# Fitting a minibinder to an AraC effector-binding domain

This site posed a problem of mixed chemistry: aromatic and aliphatic side chains lay among lysines, glutamates and loop backbone, so a binder had to cover greasy surface without leaving polar groups unpaired. The target was an AraC effector-binding domain-containing protein from Bacillaceae, and the binder was a 63-residue miniprotein. All structures and binding effects here were model predictions, not experimental findings.

Target sequence: MDVKVEKRSKVILIGMEIKTYGIMKKDVPNSIPGLWEEFNKVSDQISNRVNEHEEYGLIEFPKGWQLGNRFHYTVAVAVSDTSEIPEGMVVKELPEQEYCIIRYQGEAKEIGKGFNYFYNEWLPKSDYQKSGAFECEYYGKGFKVDNPDSILEVHFPVTKK

Starting binder: MYGYGKVYVLVLKRIRKILAKYGVSKRRIERVLKRHAFDYDLLDELYEATSAEEVRRILREID

Modelled complex:
């Protein structure tokens, strides 16, 4: 695991959001893969992307969220402004603050390893606490679909205790 | 795309509690989760298990 904490400027995201249980609800299919497929068909409508090689999976927990409730998942890309918002898309913001950024090698299905490391190993031993009810999967140039040499990256808002 | 942030972590924590409740040893719990951490159908089955019989059936099929 490669771990760093750095202050990052505000990021404006445009993408498609769903409320989902993910994989944790009996007889309810995981809707996140379908969202990625749908977004990939229309993402070229976003003309003001700041980096064509970056995509985000934004995970947001509503106030009072508990395990078993739906959370919000947004497939999104970073943009320079919100002057044009394609139909069916929403605007999200990653606030300017410190983020814990964890990078490691693995296939896309292993993205949960980064979340486990943050919550169970890194955060408890650190001088930091979680500073927002959200986190991100980050897919950049090092990401490769169905490839064990892929670089996975996850981001967590943090602040010193 | 897979992995759902804190939800994944909390689901694994809940599965550990369920398996312990139904008599699975700590060593076996950690071996199962180490080997099957990304088998989401299995994780869903374990998460929804409500009896020792159901837990034994599920674990028999993977070992």
């Amino acid at each position: 695991m490669d771990v760093k904490v750095e202050k990052r400027s505000k990021v404006i995201l445009i993408g498609m959001e769903i409320k989902t249980y993910g994989i944790m609800k009996k007889d309810v299919p995981n809707s996140i893969p379908g969202l990625w497929e749908e977004f990939n068909k229309v993402s070229d409508q976003i003309s003001n992307r700041v980096n064509e090689h970056e995509e985000y999976g934004l995970i947001e927990f509503p106030k009072g969220w508990q395990l078993g409730n739906r959370f919000h998942y947004t497939v999104a890309v970073a943009v320079s402004d919100t002057s044009e918002i394609p139909e069916g898309m929403v605007v999200k913001e990653l606030p300017e603050q410190e983020y814990c950024i964890i990078r490691y090698q693995g296939e896309a299905k292993e993205i949960g390893k980064g979340f486990n490391y943050f919550y169970n190993e890194w955060l408890p031993k650190s001088d930091y606490q979680k500073s927002g009810a959200f986190e991100c999967e980050y897919y950049g140039k090092g990401f490769k679909v169905d490839n064990p040499d892929s670089i996975l990256e996850v981001h967590f808002p943090v602040t010193k205790k | 795309m897979y992995g759902y942030g804190k939800v994944y972590v909390l689901v694994l924590k809940r599965i550990r509690k369920i398996l312990a409740k139904y008599g699975v040893s700590k060593r076996r719990i950690e071996r199962v989760l180490k080997r099957h951490a990304f088998d989401y159908d299995l994780l869903d089955e374990l998460y929804e298990a409500t009896s020792a019989e159901e837990v034994r059936r599920i674990l028999r099929e993977i070992d």

The binder met the target through its N-terminal loop, its first and third helices, and the loop carrying its Phe38. Each mutant was built on the current lead, initially the starting design, and compared with it.

## Tyr4 to Pro and Leu12 to Glu

Tyr4 to Pro with Leu12 to Glu drew an unfavorable binding prediction. Tyr4, in the N-terminal loop, had lain against target Gly22 and Ile23 and hydrogen-bonded to Asn30, while Leu12 in the first helix only grazed target Asn116. The mutant could not be placed reliably. Losing the ring, constraining the loop or adding a charge could each have been responsible.

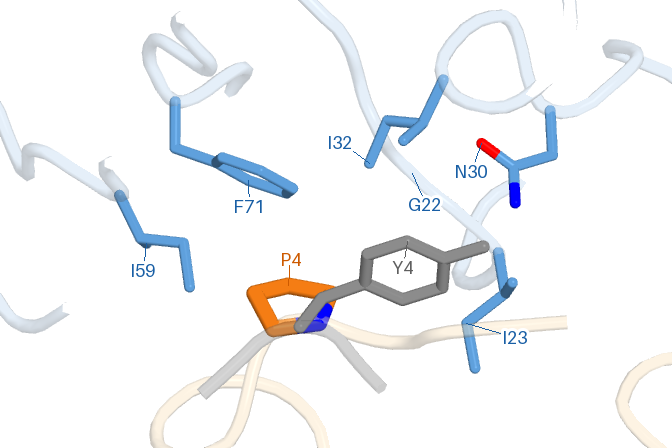
Tyr4 to Pro near target Gly22, Ile23 and Asn30, with the old side chain gray, the new one orange and target residues blue. Each close-up shows one of several predicted models, with close polar atoms joined by dashes; the discussion ignores those that don't recur across predictions.

## Val7 to Tyr and Tyr47 to Ala

The form with Val7 to Tyr and Tyr47 to Ala was predicted to perform worse than the current lead. Val7, in the first helix, had nestled among target Met24, Phe61, Trp65 and Phe71, and Tyr47, in the third, had covered target Leu67. No dependable pose emerged. Crowding at the first position and lost coverage at the second were both plausible.

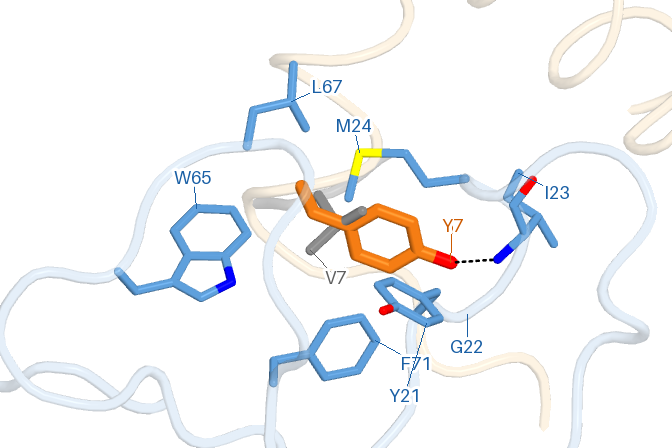
Val7 to Tyr among target Met24, Trp65 and Phe71.

## Gly5 to Ala and Tyr8 to Ala

The mutant combining Gly5 to Ala and Tyr8 to Ala was classed as reducing predicted affinity. Gly5, just before the first helix, had brushed target Ile59, Phe115 and Glu135, and Tyr8, within that helix, had rested on target Gly112 and Asn116. With the pose uncertain, an intruding methyl could not be distinguished from a missing ring as the cause.

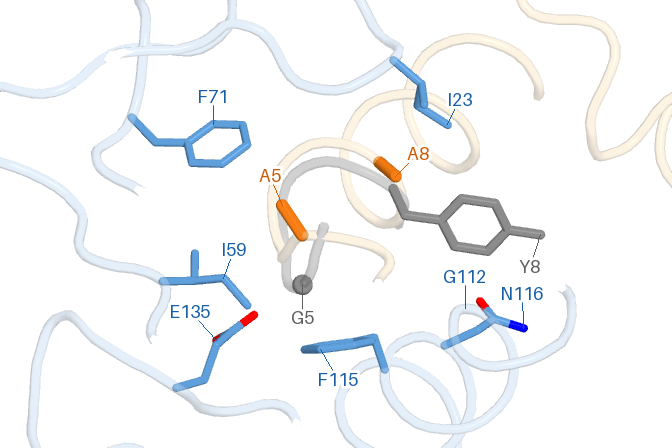
Gly5 to Ala and Tyr8 to Ala near target Ile59, Gly112, Phe115 and Asn116.

## Tyr8 to His and Phe38 to Tyr

For Tyr8 to His with Phe38 to Tyr, the computed call was neutral, and the lead stayed. His8 traded tyrosine's packing for a hydrogen bond to target Asn116. Phe38 had leaned on target Lys109 and Glu110; tyrosine instead met Glu110, Gly112 and Lys113, hydrogen-bonding to the Lys113 backbone. The new bonds may simply have offset the packing given up.

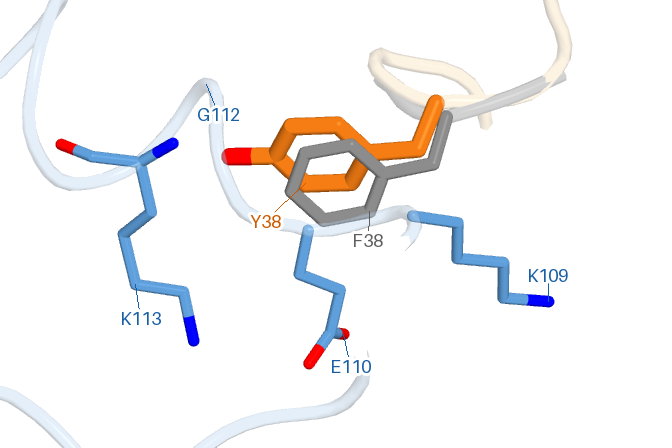
Phe38 to Tyr beside target Lys109, Glu110, Gly112 and Lys113.

## Gly5 to Arg and Lys6 to Ser

With Gly5 to Arg and Lys6 to Ser, the binder was expected to fare worse than the current lead. Lys6, at the start of the first helix, had contacted target Phe61 and Tyr119, its backbone bonded to Glu135. No convincing complex was obtained. Serine lacks lysine's reach, and arginine may not have fitted where glycine already skimmed the target.

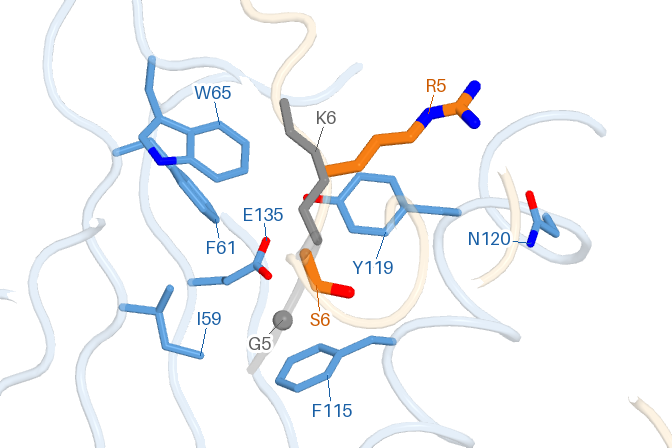
Gly5 to Arg and Lys6 to Ser near target Ile59, Phe61, Tyr119 and Glu135.

## Glu48 to Gln and Thr50 to Ser

Glu48 to Gln with Thr50 to Ser was classed as enhancing predicted affinity and became the current lead. Residue 48, in the third helix, stayed against target Lys26 but moved its hydrogen bond from the backbone of Lys26 to that of Met24. An amide can donate to a carbonyl, which may have suited this loop. Residue 50, in the following binder loop, made no lasting contact in either form, although its contribution was not separated.

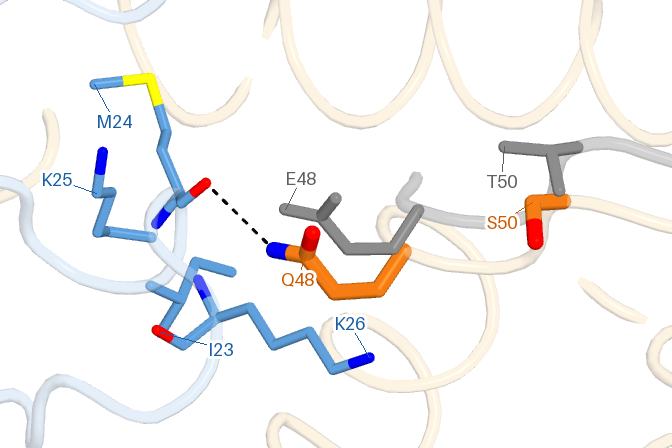
Glu48 to Gln and Thr50 to Ser, with target Ile23, Met24, Lys25 and Lys26.

## Leu10 to Arg

Leu10 to Arg received an unfavorable binding prediction. From the first helix, leucine had covered target Trp65 and Leu67; arginine kept only Leu67. Elsewhere, binder Gly3 lost its backbone bond to target Glu137, Tyr4 shifted from target Ile23 toward Phe71 and Tyr73, and Lys6 reached target Trp65. A flexible, charged side chain was probably a poor cover for this hydrophobic patch.

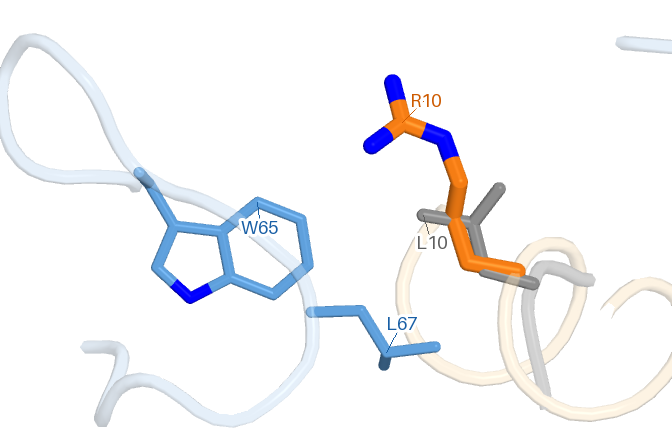
Leu10 to Arg beside target Trp65 and Leu67.

## Asp44 to Thr and Ile58 to Leu

The form with Asp44 to Thr and Ile58 to Leu was predicted to perform far better than the current lead, and replaced it. Asp44, in the third helix, had by then only brushed target Ile23. Threonine hydrogen-bonded to the Ile23 backbone and packed against Ile23 and Lys25, as its hydroxyl and methyl groups allow. Binder Lys6 also gained target Trp65 and Phe38 gained target Lys113, while Val11 left target Met24. Residue 58, in the fourth helix, had no stable target contact before or after, making threonine the likelier cause, though it was not tested alone.

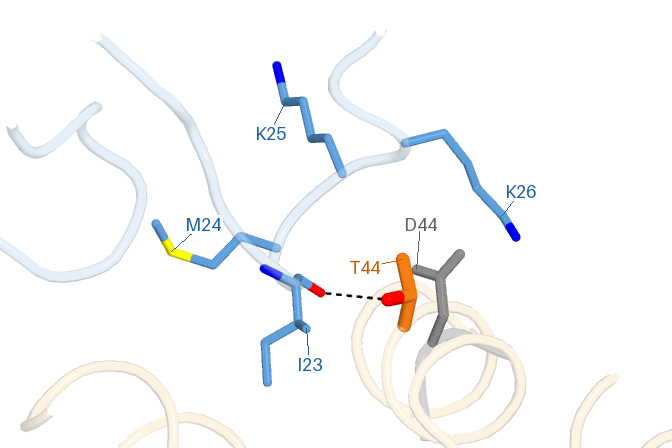
Asp44 to Thr against target Ile23, Met24, Lys25 and Lys26.

## Gly3 to Val and Gln48 to Phe

Gly3 to Val with Gln48 to Phe was classed as sharply reducing predicted affinity. Gly3, in the N-terminal loop, had bonded through its backbone to target Glu137, whereas Gln48 now only skimmed target Met24 and Lys25. The mutant found no reliable pose. Branched valine may have obstructed the loop's close approach, but the phenylalanine could not be excluded.

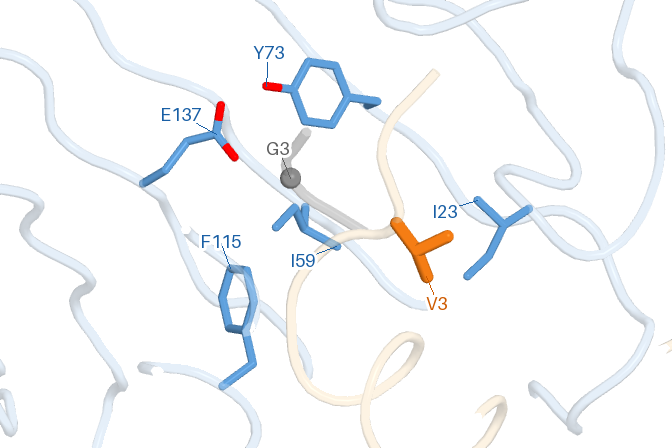
Gly3 to Val, overlaid on the earlier design's pose, near target Ile59, Tyr73 and Glu137.

## Arg14 to Lys

The binding prediction for Arg14 to Lys was neutral, and the edit was not kept. Both side chains reached from the first helix to target Leu67. Their aliphatic stems presumably did the same job, with little depending on the guanidinium group.

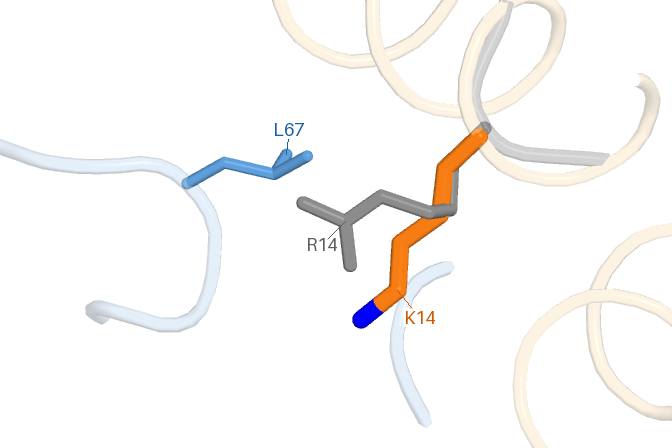
Arg14 to Lys beside target Leu67.

## Val11 to Ala

The Val11 to Ala form was expected to perform far worse than the current lead. Valine, in the first helix, had been resting against target Ile23, and without it the binder could not be positioned with confidence. Since alanine generally suits helices, lost hydrophobic packing was the more likely explanation.

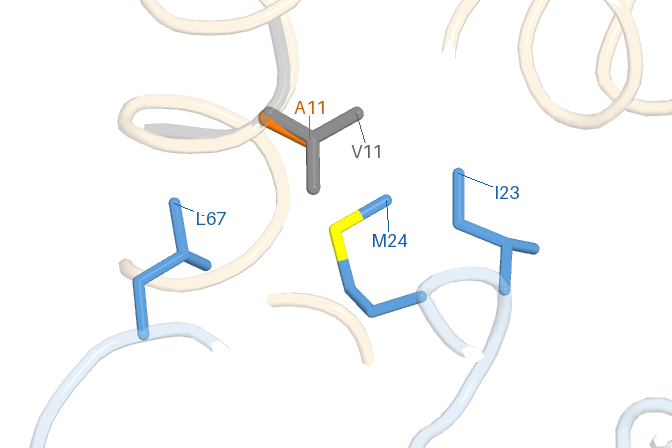
Val11 to Ala near target Ile23, Met24 and Leu67.

## Tyr47 to Arg

Tyr47 to Arg was classed as strongly reducing predicted affinity. In the current lead, this third-helix ring lay against target Met24, and the mutant gave no trustworthy pose. As with the earlier mutant containing Ala47, the result suggested that this nonpolar surface needed a broad, uncharged partner.

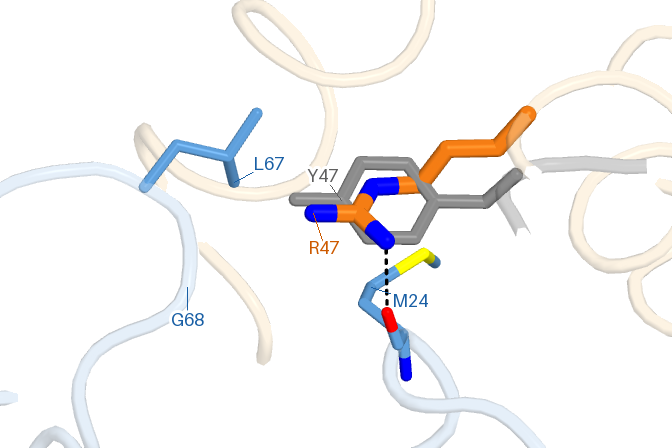
Tyr47 to Arg near target Met24, Leu67 and Gly68.

## Phe38 to Asn

For Phe38 to Asn, the computed call was unfavorable. The loop phenylalanine had spanned target Lys109, Glu110 and Lys113, but asparagine no longer reached Lys113. Although these residues are charged, their stems offer nonpolar surface, which a ring probably covered better than a short amide.

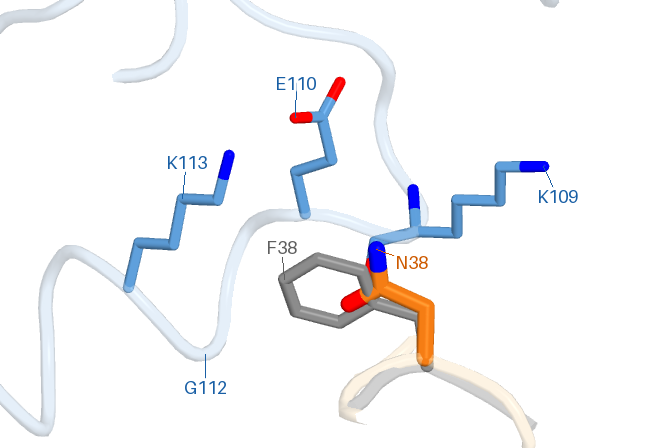
Phe38 to Asn beside target Lys109, Glu110 and Lys113.

## Gly3 to Arg and Leu10 to Phe

The form with Gly3 to Arg and Leu10 to Phe was predicted to do far worse than the current lead. The edits replaced the glycine bonded to target Glu137 and the leucine over target Trp65 and Leu67, and left the pose unresolved. Either larger side chain might have clashed, although the echo of the mutant containing Val3 hinted at tight space around Gly3.

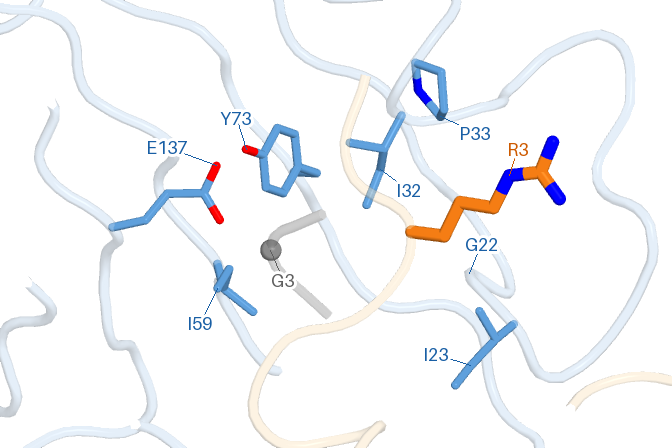
Gly3 to Arg, overlaid on the earlier design's pose, near target Ile32, Tyr73 and Glu137.

## Thr44 to Ile and Gln48 to Glu

Thr44 to Ile with Gln48 to Glu was classed as greatly reducing predicted affinity. Isoleucine, lacking a hydroxyl, lost the bond to target Ile23 and settled against Met24, Lys25 and Lys26. Glu48 recovered its original packing and backbone bond at target Lys26. Binder Tyr4 lost target Ile32, and Val11 lost target Ile23. This fitted a role for the threonine hydroxyl, but the returning charge may also have cost something.

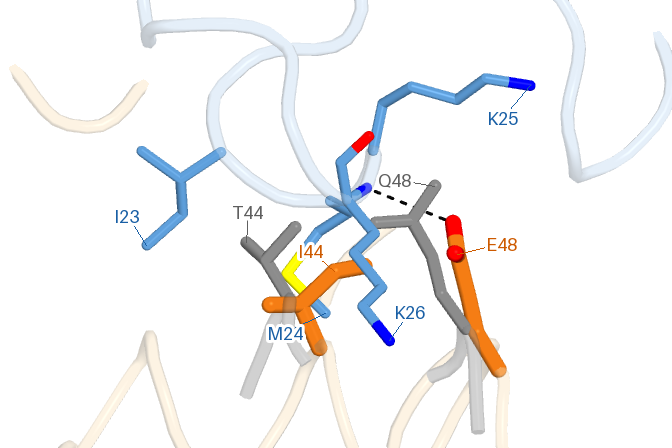
Thr44 to Ile and Gln48 to Glu along target Ile23, Met24, Lys25 and Lys26.

## Phe38 to Ile and Tyr40 to Gln

Phe38 to Ile with Tyr40 to Gln drew a strongly unfavorable binding prediction. Like asparagine, Ile38 fell short of target Lys113. Tyr40, in the third helix, had bridged target Ile23 and Lys109, bonding to the latter's backbone; glutamine kept Ile23 but gave up Lys109 and bonded to Asn30. Binder Tyr4 and Lys6 also lost packing, and gains elsewhere did not compensate. Removing both rings probably loosened the hold on the target's Lys109 loop.

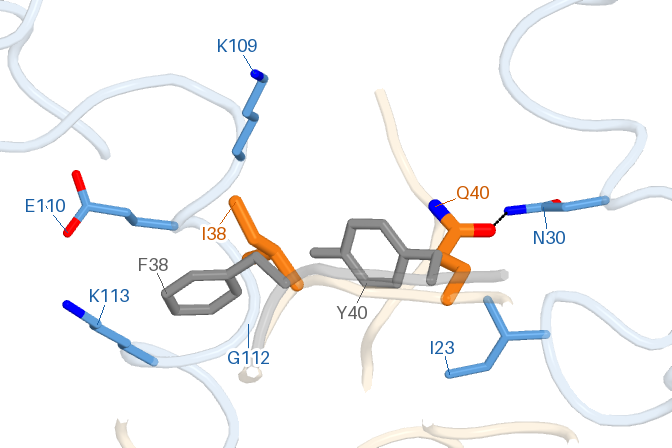
Phe38 to Ile and Tyr40 to Gln near target Ile23, Asn30, Lys109 and Lys113.

## Met1 to Trp

The Met1 to Trp form was predicted to outperform the current lead and was carried forward. The N-terminal methionine had contacted target Trp36 and Phe143, with backbone bonds to Glu137 and Tyr139. Tryptophan preserved all of this and added packing against target Glu37, Ala108, Tyr139 and Val145, while binder Tyr2 gained target Pro33. The indole apparently filled an aromatic-lined recess more completely.

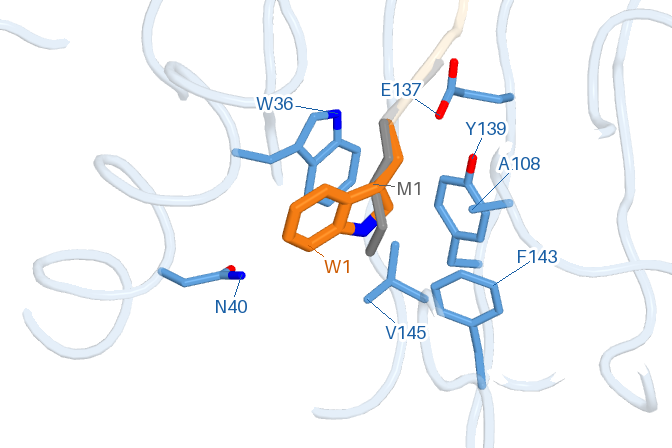
Met1 to Trp among target Trp36, Tyr139, Phe143 and Val145.

## Tyr4 to Gly

Tyr4 to Gly was classed as reducing predicted affinity. The loop tyrosine had covered target Gly22, Ile23 and Ile32, whereas glycine made only glancing contacts. Binder Trp1 and Tyr2 found new backbone bonds to target Tyr73 and Asn30, respectively, but Trp1 lost target Val145, Gly3 lost its bond to target Glu137, and Lys6 left target Trp65. The ring seemed to position the loop as well as bury surface.

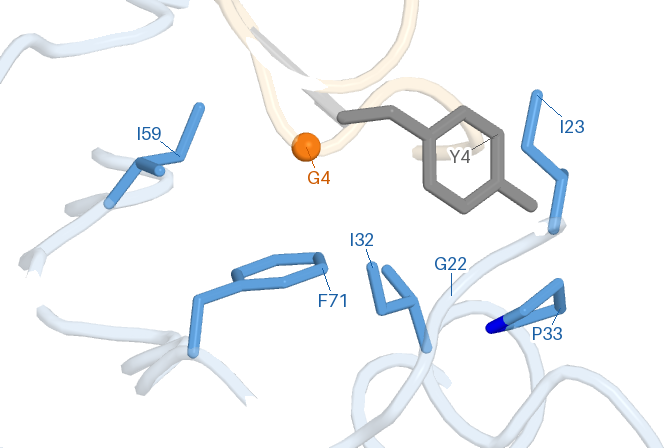
Tyr4 to Gly near target Gly22, Ile23 and Ile32.

## The resulting design and what the target wants

The best design carried Met1 to Trp, Asp44 to Thr, Glu48 to Gln, Thr50 to Ser and Ile58 to Leu. It was predicted to bind far better than the starting design, with a confidently modelled interface.

Final binder: WYGYGKVYVLVLKRIRKILAKYGVSKRRIERVLKRHAFDYDLLTELYQASSAEEVRRLLREID

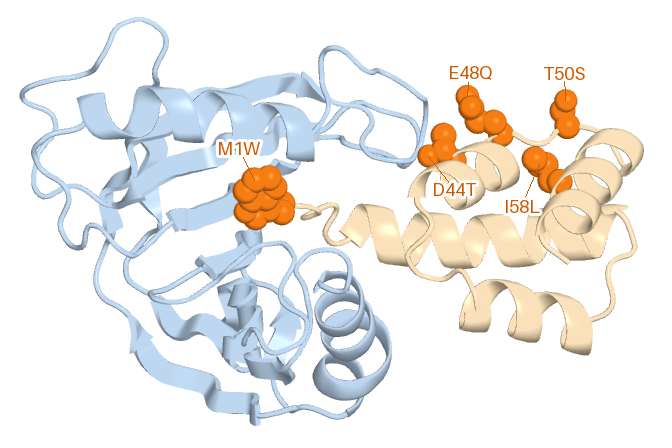
The whole final complex, with the target pale blue, the binder pale orange and side chains that differ from the start as orange spheres.

The predictions favored an N-terminal loop with a large aromatic at position 1, beside target Trp36 and Phe143, and a ring at position 4, over target Ile23 and Ile32. Along the first helix they favored aliphatic Leu10 and Val11 against target Trp65, Leu67 and Ile23, while position 14 accepted arginine or lysine. Keeping Gly3, Gly5, Lys6 and Val7 looked prudent, although these were changed only in double mutants.

Farther along the binder, the predictions favored an aromatic at position 38 that reached target Lys113, and tyrosine at 47 over target Met24 and Leu67. On evidence from paired edits, they also favored Tyr40 at target Lys109, a small hydroxyl-bearing residue at 44 for the target's Ile23 backbone, and a neutral amide at 48. They argued against placing charge on the hydrophobic patches, adding bulk at the loop glycines, or trimming the side chains that covered the target's nonpolar surface.